# Shaping a nanobody against RsfS

The target is the ribosomal silencing factor RsfS from Ichthyocystis: MDDLLHQLIINTLETHKAQDVVFLDTSSFSTIFDSMIVASVGNPRHVQALGRYLVEALRKDKYQIVGVEGEGDGNWILIDAGVTIIHIMLTEVREYYAIEELWNKSPGSSRK

The starting binder is a nanobody: EVQLVESGGGLVQAGGSLRLSCVASGITYPMLAGAWYRQPPGNERDWVATIVPTITLFADSVKGRFTVSRDNAKNTLYLQMNSLEPEDTATYYCWDNGEKIWGQGTLVTVSS

This is the structural model for those sequences.
Amino acid sequence: MDDLLHQLIINTLETHKAQDVVFLDTSSFSTIFDSMIVASVGNPRHVQALGRYLVEALRKDKYQIVGVEGEGDGNWILIDAGVTIIHIMLTEVREYYAIEELWNKSPGSSRK
Amino acid sequence: EVQLVESGGGLVQAGGSLRLSCVASGITYPMLAGAWYRQPPGNERDWVATIVPTITLFADSVKGRFTVSRDNAKNTLYLQMNSLEPEDTATYYCWDNGEKIWGQGTLVTVSS
């Protein structure tokens, strides 16, 4: 369990005013990563800035960043930190895609 | 009006392959969060695969045999099914998590 990594991610998101930060356990569907963290913010420039802050925080504490996608449009940034995937989304985009609900419809998305 | 239309189902011999398509029309945002389900005769609808940006997930029963992809320019999800087995016989449904809708389904019958 990567409690220090999750804590760093959540603390960084909250310090920089992300809203509705949610942790999802994905270990029952995937052997590649164990968790997702989803957060939203109110405007595209804030999405982009929060993505940069999180990348900086992960690098400062020497966590691996496997990849970053979506940096350019400010709708949905995905940061792949290996065991944890972070989604930073514009509030309206998060509401539309409702990625948390998608996990609930999968057999492995049941609560533990 | 928002619609998902699955196609590509049919009768195939065990060991064969099929490619299913799910075409979306009338959608507000690209179909970035989608899934495939299947309903075997006389059974419940079971999760098969999920696709979100950079991540694809599969039920254990199809892992290594099925792949999922997306063509955003055509608003289409694909399910490539290889090495088909009689147990794969089902009606296959596409799900768009953004619009919260199912397609009508396409029947796949795998004979021995």

At the site, the target presents helical residues, including Tyr96, Tyr97, Glu101 and Leu102, beside strands bearing Glu69, Trp76 and Leu78. The binder's CDR1 and CDR3 loops lie mainly against the tyrosines, while CDR2 reaches the strands.

All structures and outcomes here are computed, not measured, and real binding may differ. Numbering is sequential along each chain, not by an antibody scheme. Each design edits the reference, meaning the best binder so far.

## CDR3 and CDR1 at the helical face

Design 1 puts phenylalanine in place of Leu32, which packs on target Trp76 and Tyr97, and tryptophan in place of Asp96, which grazes target Tyr96. In what direction, if any, would predicted binding move?

Prediction: Downward. No reliable pose emerges. The added bulk may crowd the loops, but this pair cannot show which edit is responsible.

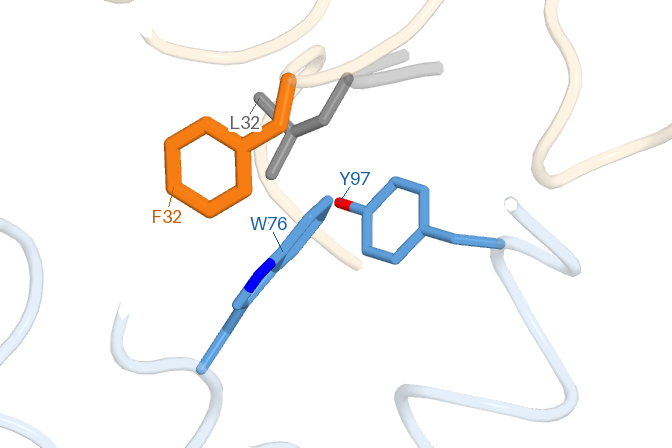
Phenylalanine in place of Leu32 near target Trp76 and Tyr97, with the old side chain gray, the new one orange and target residues blue. These views use one predicted model apiece and draw its polar contacts as dashes; the text goes by what most predictions agree on, which may be fewer bonds.

Binder Gly98 only brushes target Tyr96 and Tyr97. Does design 2, with arginine in its place, reduce predicted binding?

Prediction: Yes, greatly. The binder's placement becomes uncertain. Glycine needs little room and permits unusual backbone angles, and either property could matter here.

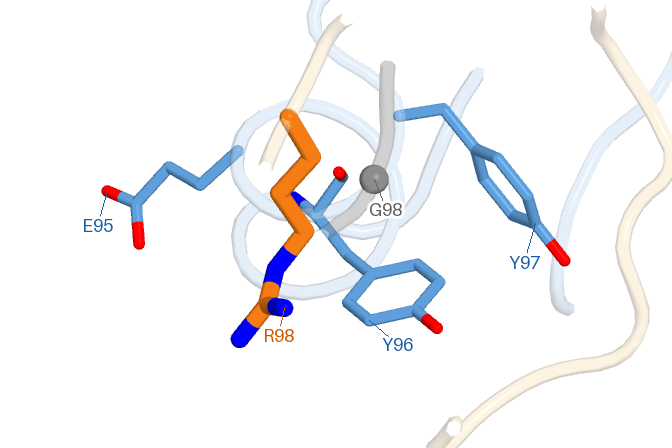
Arginine in place of Gly98, with target Glu95, Tyr96 and Tyr97.

Design 3 has threonine in place of the same Gly98, beside the target's tyrosines. What verdict describes the expected binding consequence?

Prediction: Decline. It is steep, and again no dependable pose appears. Since threonine is small and neutral, arginine's length and charge are probably not the whole problem.

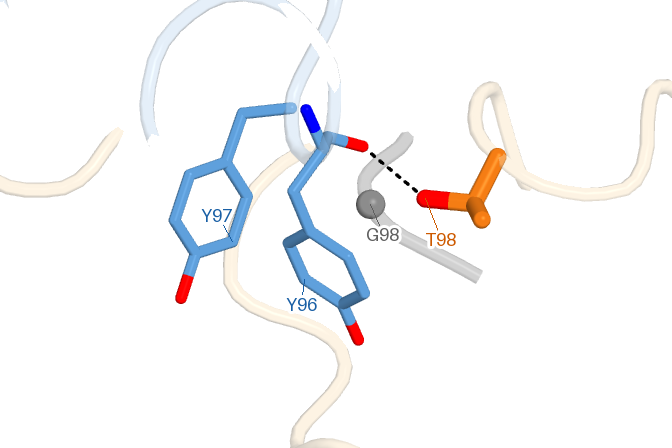
Threonine in place of Gly98, with target Tyr96 and Tyr97.

Binder Lys100 forms a salt bridge with target Glu101. What do you predict for target engagement in design 4, with valine in place of Lys100?

Prediction: Probably much weaker engagement. The complex cannot be modelled with confidence. Valine has neither the charge nor the reach for that bridge, which suggests the pairing helps anchor CDR3.

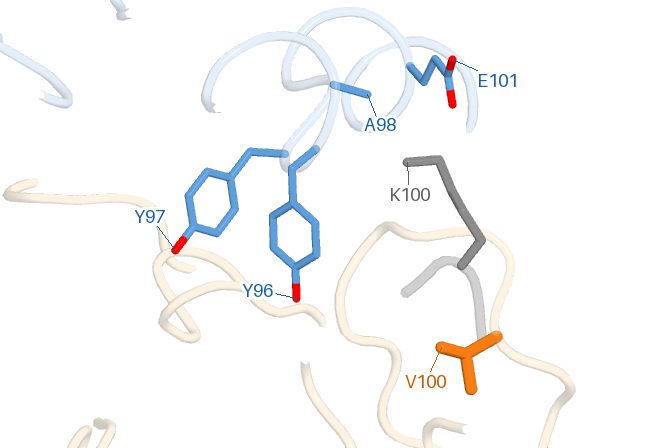
Valine in place of Lys100, laid onto the earlier design's pose, with target Tyr96, Tyr97, Ala98 and Glu101.

Design 5 carries arginine in place of Gly34, which has no lasting contact with the target. Is it expected to bind less or more avidly than the reference?

Prediction: Less avidly, and without a trustworthy pose. Target contacts do not explain this; a long, charged side chain may disturb the nanobody's own packing.

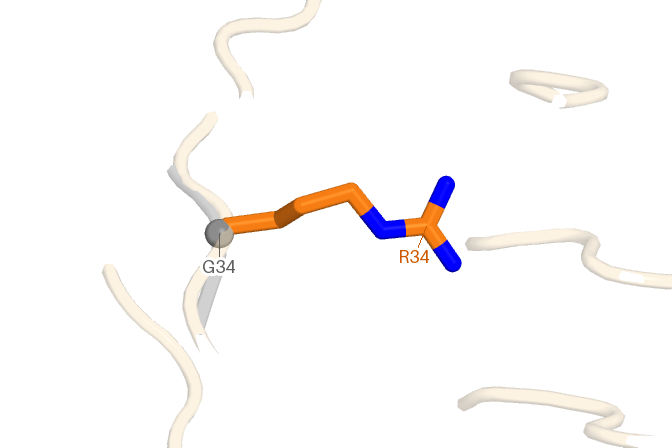
Arginine in place of Gly34, with no target residue close enough to draw.

Design 6 has leucine in place of Tyr29, which rests on target Tyr96 and Tyr97. It also has threonine in place of Asn97, which hydrogen-bonds to the backbone of target Tyr97 and Ala98 and touches target Leu102. Is it predicted to bind more strongly?

Prediction: No, it appears to bind more weakly. No convincing arrangement is found. Losing the aromatic ring, the amide or both could be responsible.

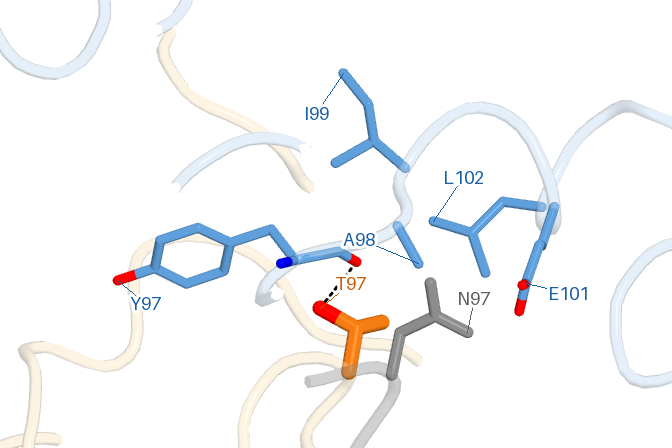
Threonine in place of Asn97, with target Tyr97, Ala98, Ile99, Glu101 and Leu102.

Design 7 puts valine in place of Gly98, at its light contact with the target's tyrosines. Which way, if any, would predicted binding move?

Prediction: Sharply downward, with the pose unresolved. Charged, polar and nonpolar replacements now fare alike, pointing to a need for glycine's smallness or flexibility.

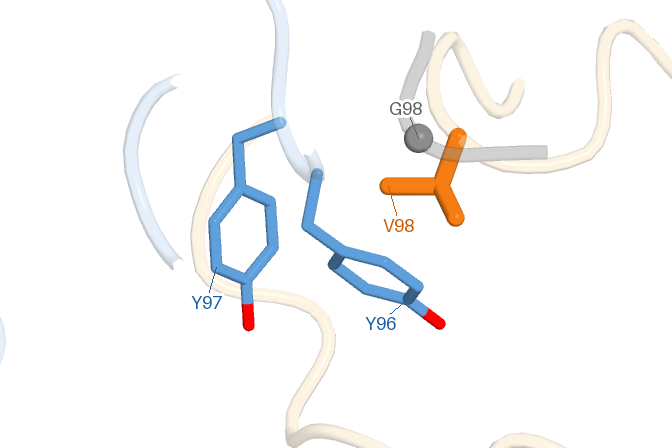
Valine in place of Gly98, with target Tyr96 and Tyr97.

## The nonpolar contacts of CDR2 and CDR1

Binder Ile55 packs against target Phe33 and Ile85. Does design 8, with valine in place of Ile55, reduce predicted binding?

Prediction: No, binding holds. Valine keeps target Phe33 and trades Ile85 for Trp103, while binder Thr50 gains a hydrogen bond to target Ser106. The patch seems to accept either branched hydrophobic residue. The reference keeps isoleucine.

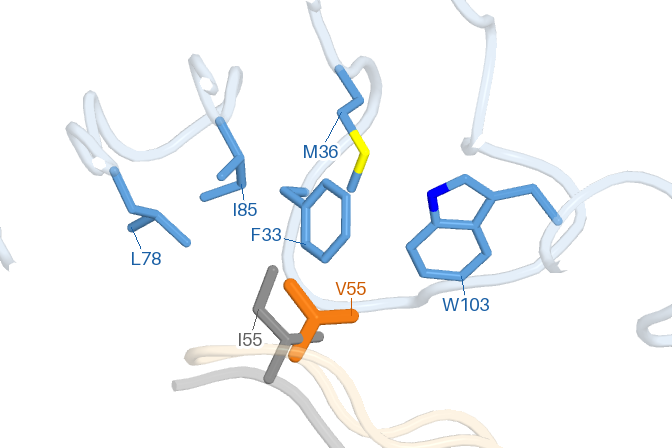
Valine in place of Ile55, with target Phe33, Met36, Leu78, Ile85 and Trp103.

Design 9 has threonine in place of Ile27, which makes only glancing contact with target Tyr96. What is the expected effect on binding?

Prediction: Improvement. Threonine touches that tyrosine just as lightly, so the contacts offer no explanation. A more polar residue may suit the loop's edge. This design becomes the reference.

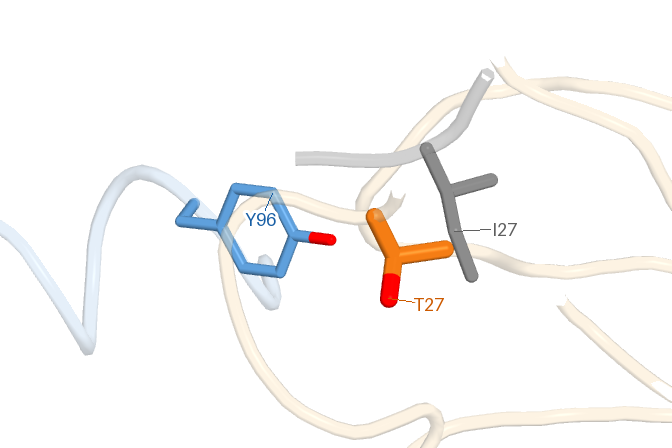
Threonine in place of Ile27, with target Tyr96.

Design 10 carries phenylalanine in place of Leu32, which lies against target Trp76 and Tyr97. Predict the consequence for target engagement.

Prediction: Probably no change in engagement. The ring keeps both partners and is not carried forward. Its tolerance suggests that binder Trp96 was the trouble in design 1, although the background now differs at position 27.

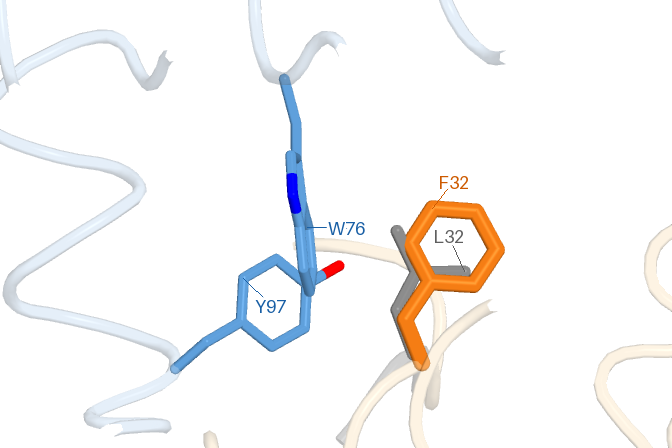
Phenylalanine in place of Leu32, with target Trp76 and Tyr97.

Design 11 has serine in place of Thr54, which touches target Leu78 in this reference, and tyrosine in place of Phe58, which has no regular target partner. Would you expect it to bind less or more avidly?

Prediction: About equally avidly. Serine keeps target Leu78 and hydrogen-bonds to target Glu69, while the tyrosine stays out of contact. An exposed hydrogen bond competes with water and may add little. Neither edit is kept.

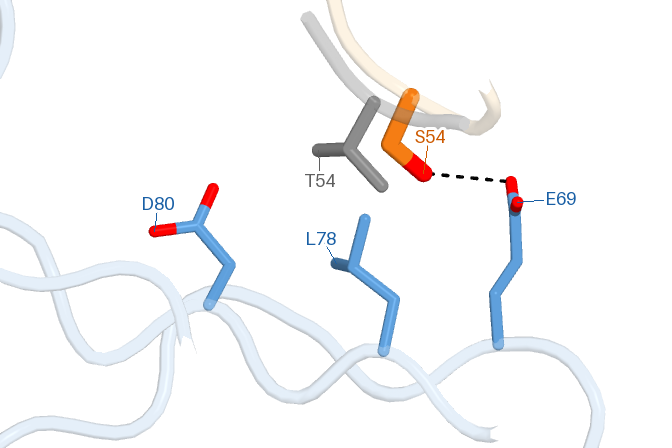
Serine in place of Thr54, with target Glu69, Leu78 and Asp80.

Binder Tyr29 now hydrogen-bonds to target Glu92 and packs on target Val93, Tyr96 and Tyr97. Is design 12, with glutamate in place of Tyr29, predicted to bind more strongly?

Prediction: No, it appears to bind more weakly. Glutamate retains only target Tyr96, and binder Thr28 loses its own contact with that residue. The lost ring surface and a negative charge near target Glu92 are both plausible causes.

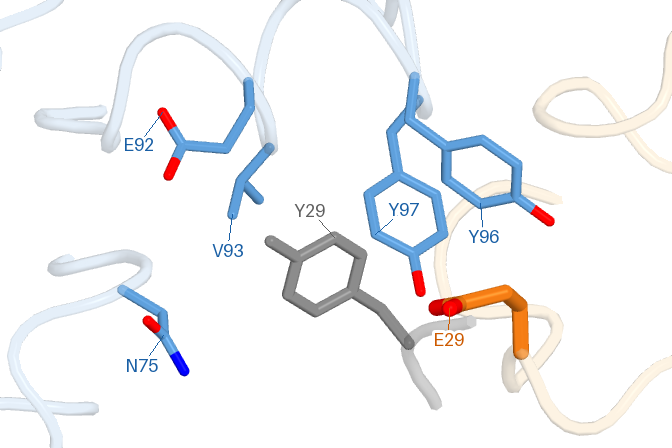
Glutamate in place of Tyr29, with target Asn75, Glu92, Val93, Tyr96 and Tyr97.

## CDR2 around target Trp76

Design 13 puts leucine in place of Pro53, which sits on target Trp76. In what direction, if any, would predicted binding move?

Prediction: Strongly upward. Leucine covers both Trp76 and Leu78 of the target. Binder Val52 gains contact with target Trp76, and binder Ile55 takes over from Thr54 against target Leu78. A longer side chain and a freer backbone probably let the loop fit this hydrophobic surface more closely. This is the new reference.

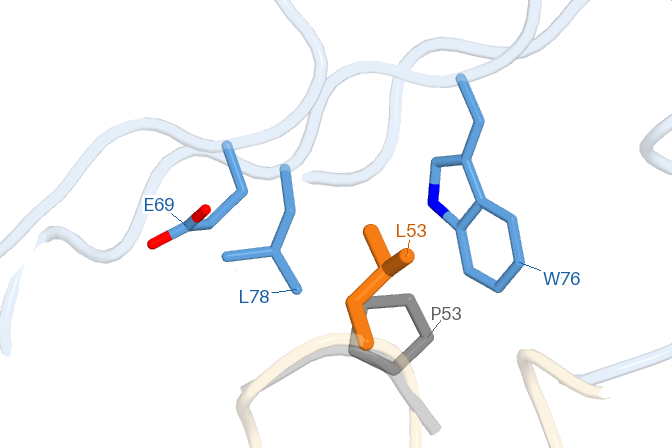
Leucine in place of Pro53, with target Glu69, Trp76 and Leu78.

Binder Val52 packs against target Trp76 and Trp103. Does design 14, with glutamate in place of Val52, reduce predicted binding?

Prediction: Yes, it reduces it. Yet glutamate keeps both tryptophans, reaches target His87 and Ile99, and hydrogen-bonds to target His87 and Trp103. Those bonds probably fail to repay the cost of stripping water from a charge in a largely nonpolar pocket.

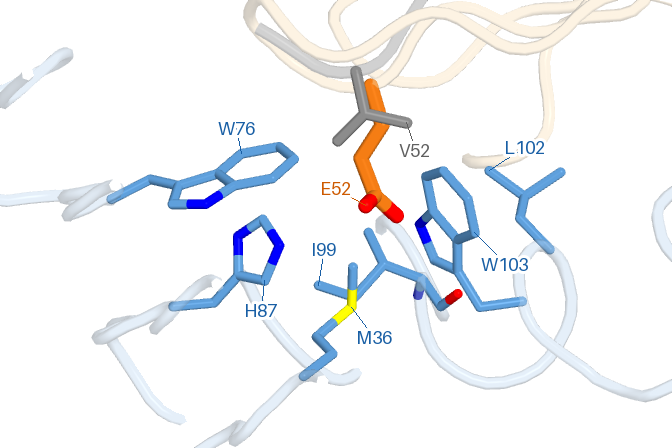
Glutamate in place of Val52, with target Met36, Trp76, His87, Ile99, Leu102 and Trp103.

## The loops around target Tyr96 and Tyr97

Design 15 has phenylalanine in place of Tyr29, which contacts target Val93, Tyr96 and Tyr97. What verdict describes the expected change in binding?

Prediction: None. The ring leaves target Val93 but holds both tyrosines, and binder Leu57 picks up target Phe29. Taken with the glutamate result, this suggests the ring matters more than its hydroxyl. Tyrosine stays in the reference.

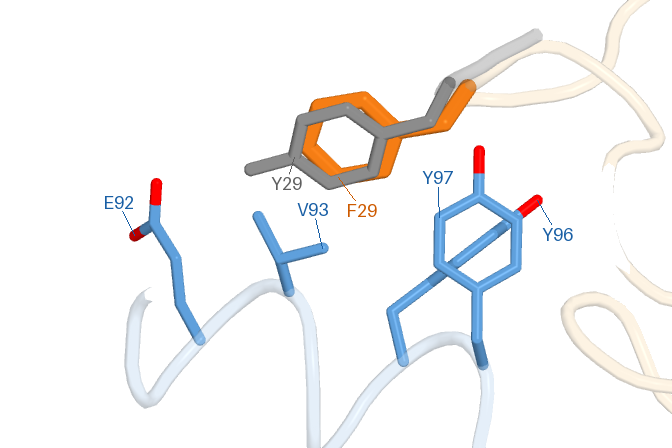
Phenylalanine in place of Tyr29, with target Glu92, Val93, Tyr96 and Tyr97.

Binder Pro30 hydrogen-bonds through its backbone to target Tyr97. What do you predict for engagement in design 16, with tyrosine in place of Pro30?

Prediction: Probably no change in engagement. The bond survives, as it does not require a particular side chain. Binder Thr28 slips off target Tyr96, and binder Tyr29 off target Tyr97, with little apparent net cost. The edit is not adopted.

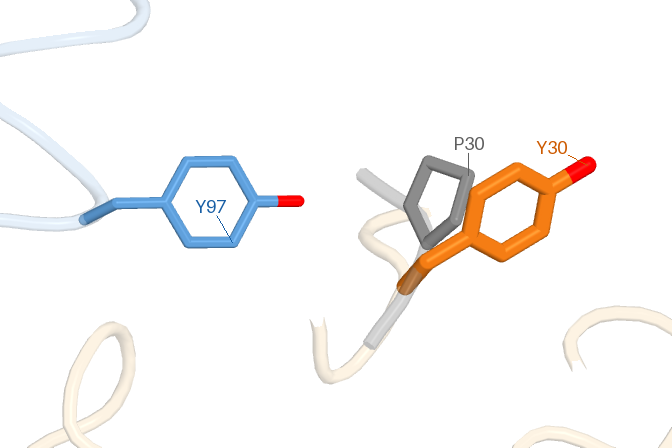
Tyrosine in place of Pro30, with target Tyr97.

Design 17 carries tryptophan in place of Gly98, which skims the target's tyrosines. Is it expected to bind less or more avidly than the reference?

Prediction: Far less avidly. Tryptophan packs on target Glu95 and Tyr96, and binder Leu57 gains target Phe29. However, binder Glu99 loses both its hydrogen bond and its packing with target Tyr96. Like the other replacements here, tryptophan seems to upset a loop shape that depends on glycine.

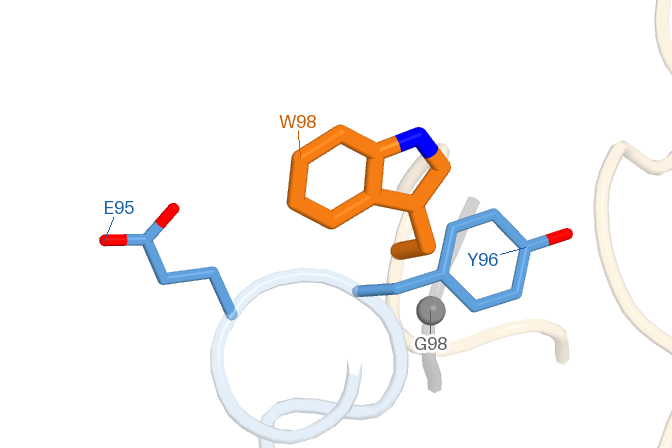
Tryptophan in place of Gly98, with the old binder laid onto the new pose beside target Glu95 and Tyr96.

Design 18 has asparagine in place of Leu32, which packs on target Trp76 and Tyr97, and serine in place of Thr54, which now leans on target Glu69. Is it predicted to bind more strongly?

Prediction: Yes, it appears to, and both edits are kept. Asparagine preserves leucine's packing partners and adds a hydrogen bond to target Tyr97. Serine bonds to target Glu69 through both backbone and side chain. These polar matches plausibly explain the gain, but neither edit is tested alone, so the credit cannot be divided.

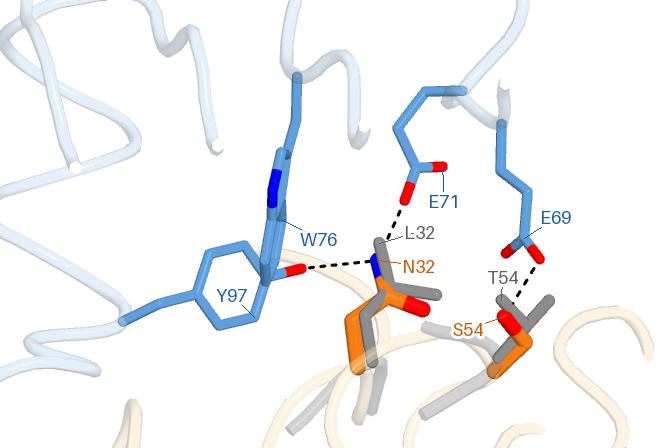
Asparagine in place of Leu32 and serine in place of Thr54, with target Glu69, Glu71, Trp76 and Tyr97.

## The whole interface

Design 18 is the best overall, with a confidently modelled interface and predicted binding far above the start. It carries Thr27, Asn32, Leu53 and Ser54.

Its sequence is: EVQLVESGGGLVQAGGSLRLSCVASGTTYPMNAGAWYRQPPGNERDWVATIVLSITLFADSVKGRFTVSRDNAKNTLYLQMNSLEPEDTATYYCWDNGEKIWGQGTLVTVSS

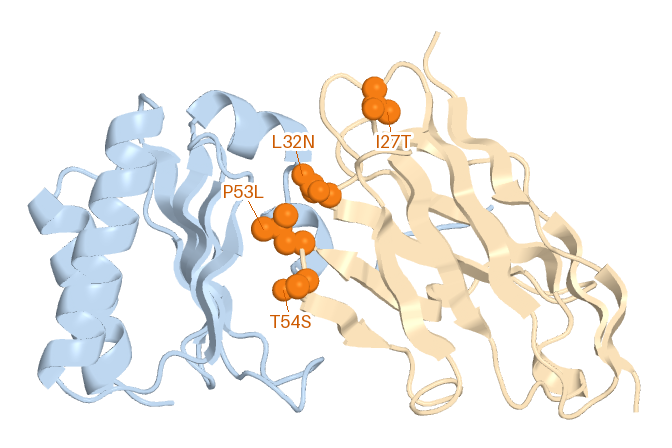
The final complex, with the target pale blue, the binder pale orange and side chains that differ from the start as orange spheres.

The predictions favor a nonpolar CDR2 over target Trp76, Leu78 and Trp103: valine at binder position 52, leucine at 53, and isoleucine or valine at 55. Leucine at 53 gives the largest predicted gain. In CDR1, they favor threonine at 27 and an aromatic ring at 29 against the target's tyrosines, while position 30 bonds through its backbone and accepts proline or tyrosine. Binder Asn32 and Ser54 are favored as a pair, hydrogen-bonding to target Tyr97 and Glu69.

In CDR3, the predictions favor keeping Gly98 and the salt bridge from Lys100 to target Glu101. Binder Asn97 and Glu99 also supply hydrogen bonds, though neither is edited alone. They disfavor every tested replacement of Gly98, glutamate at 29 or 52, arginine at 34 and, less certainly, tryptophan at 96. Added contacts are no guarantee of a predicted gain when they bury a charge or displace a neighbor.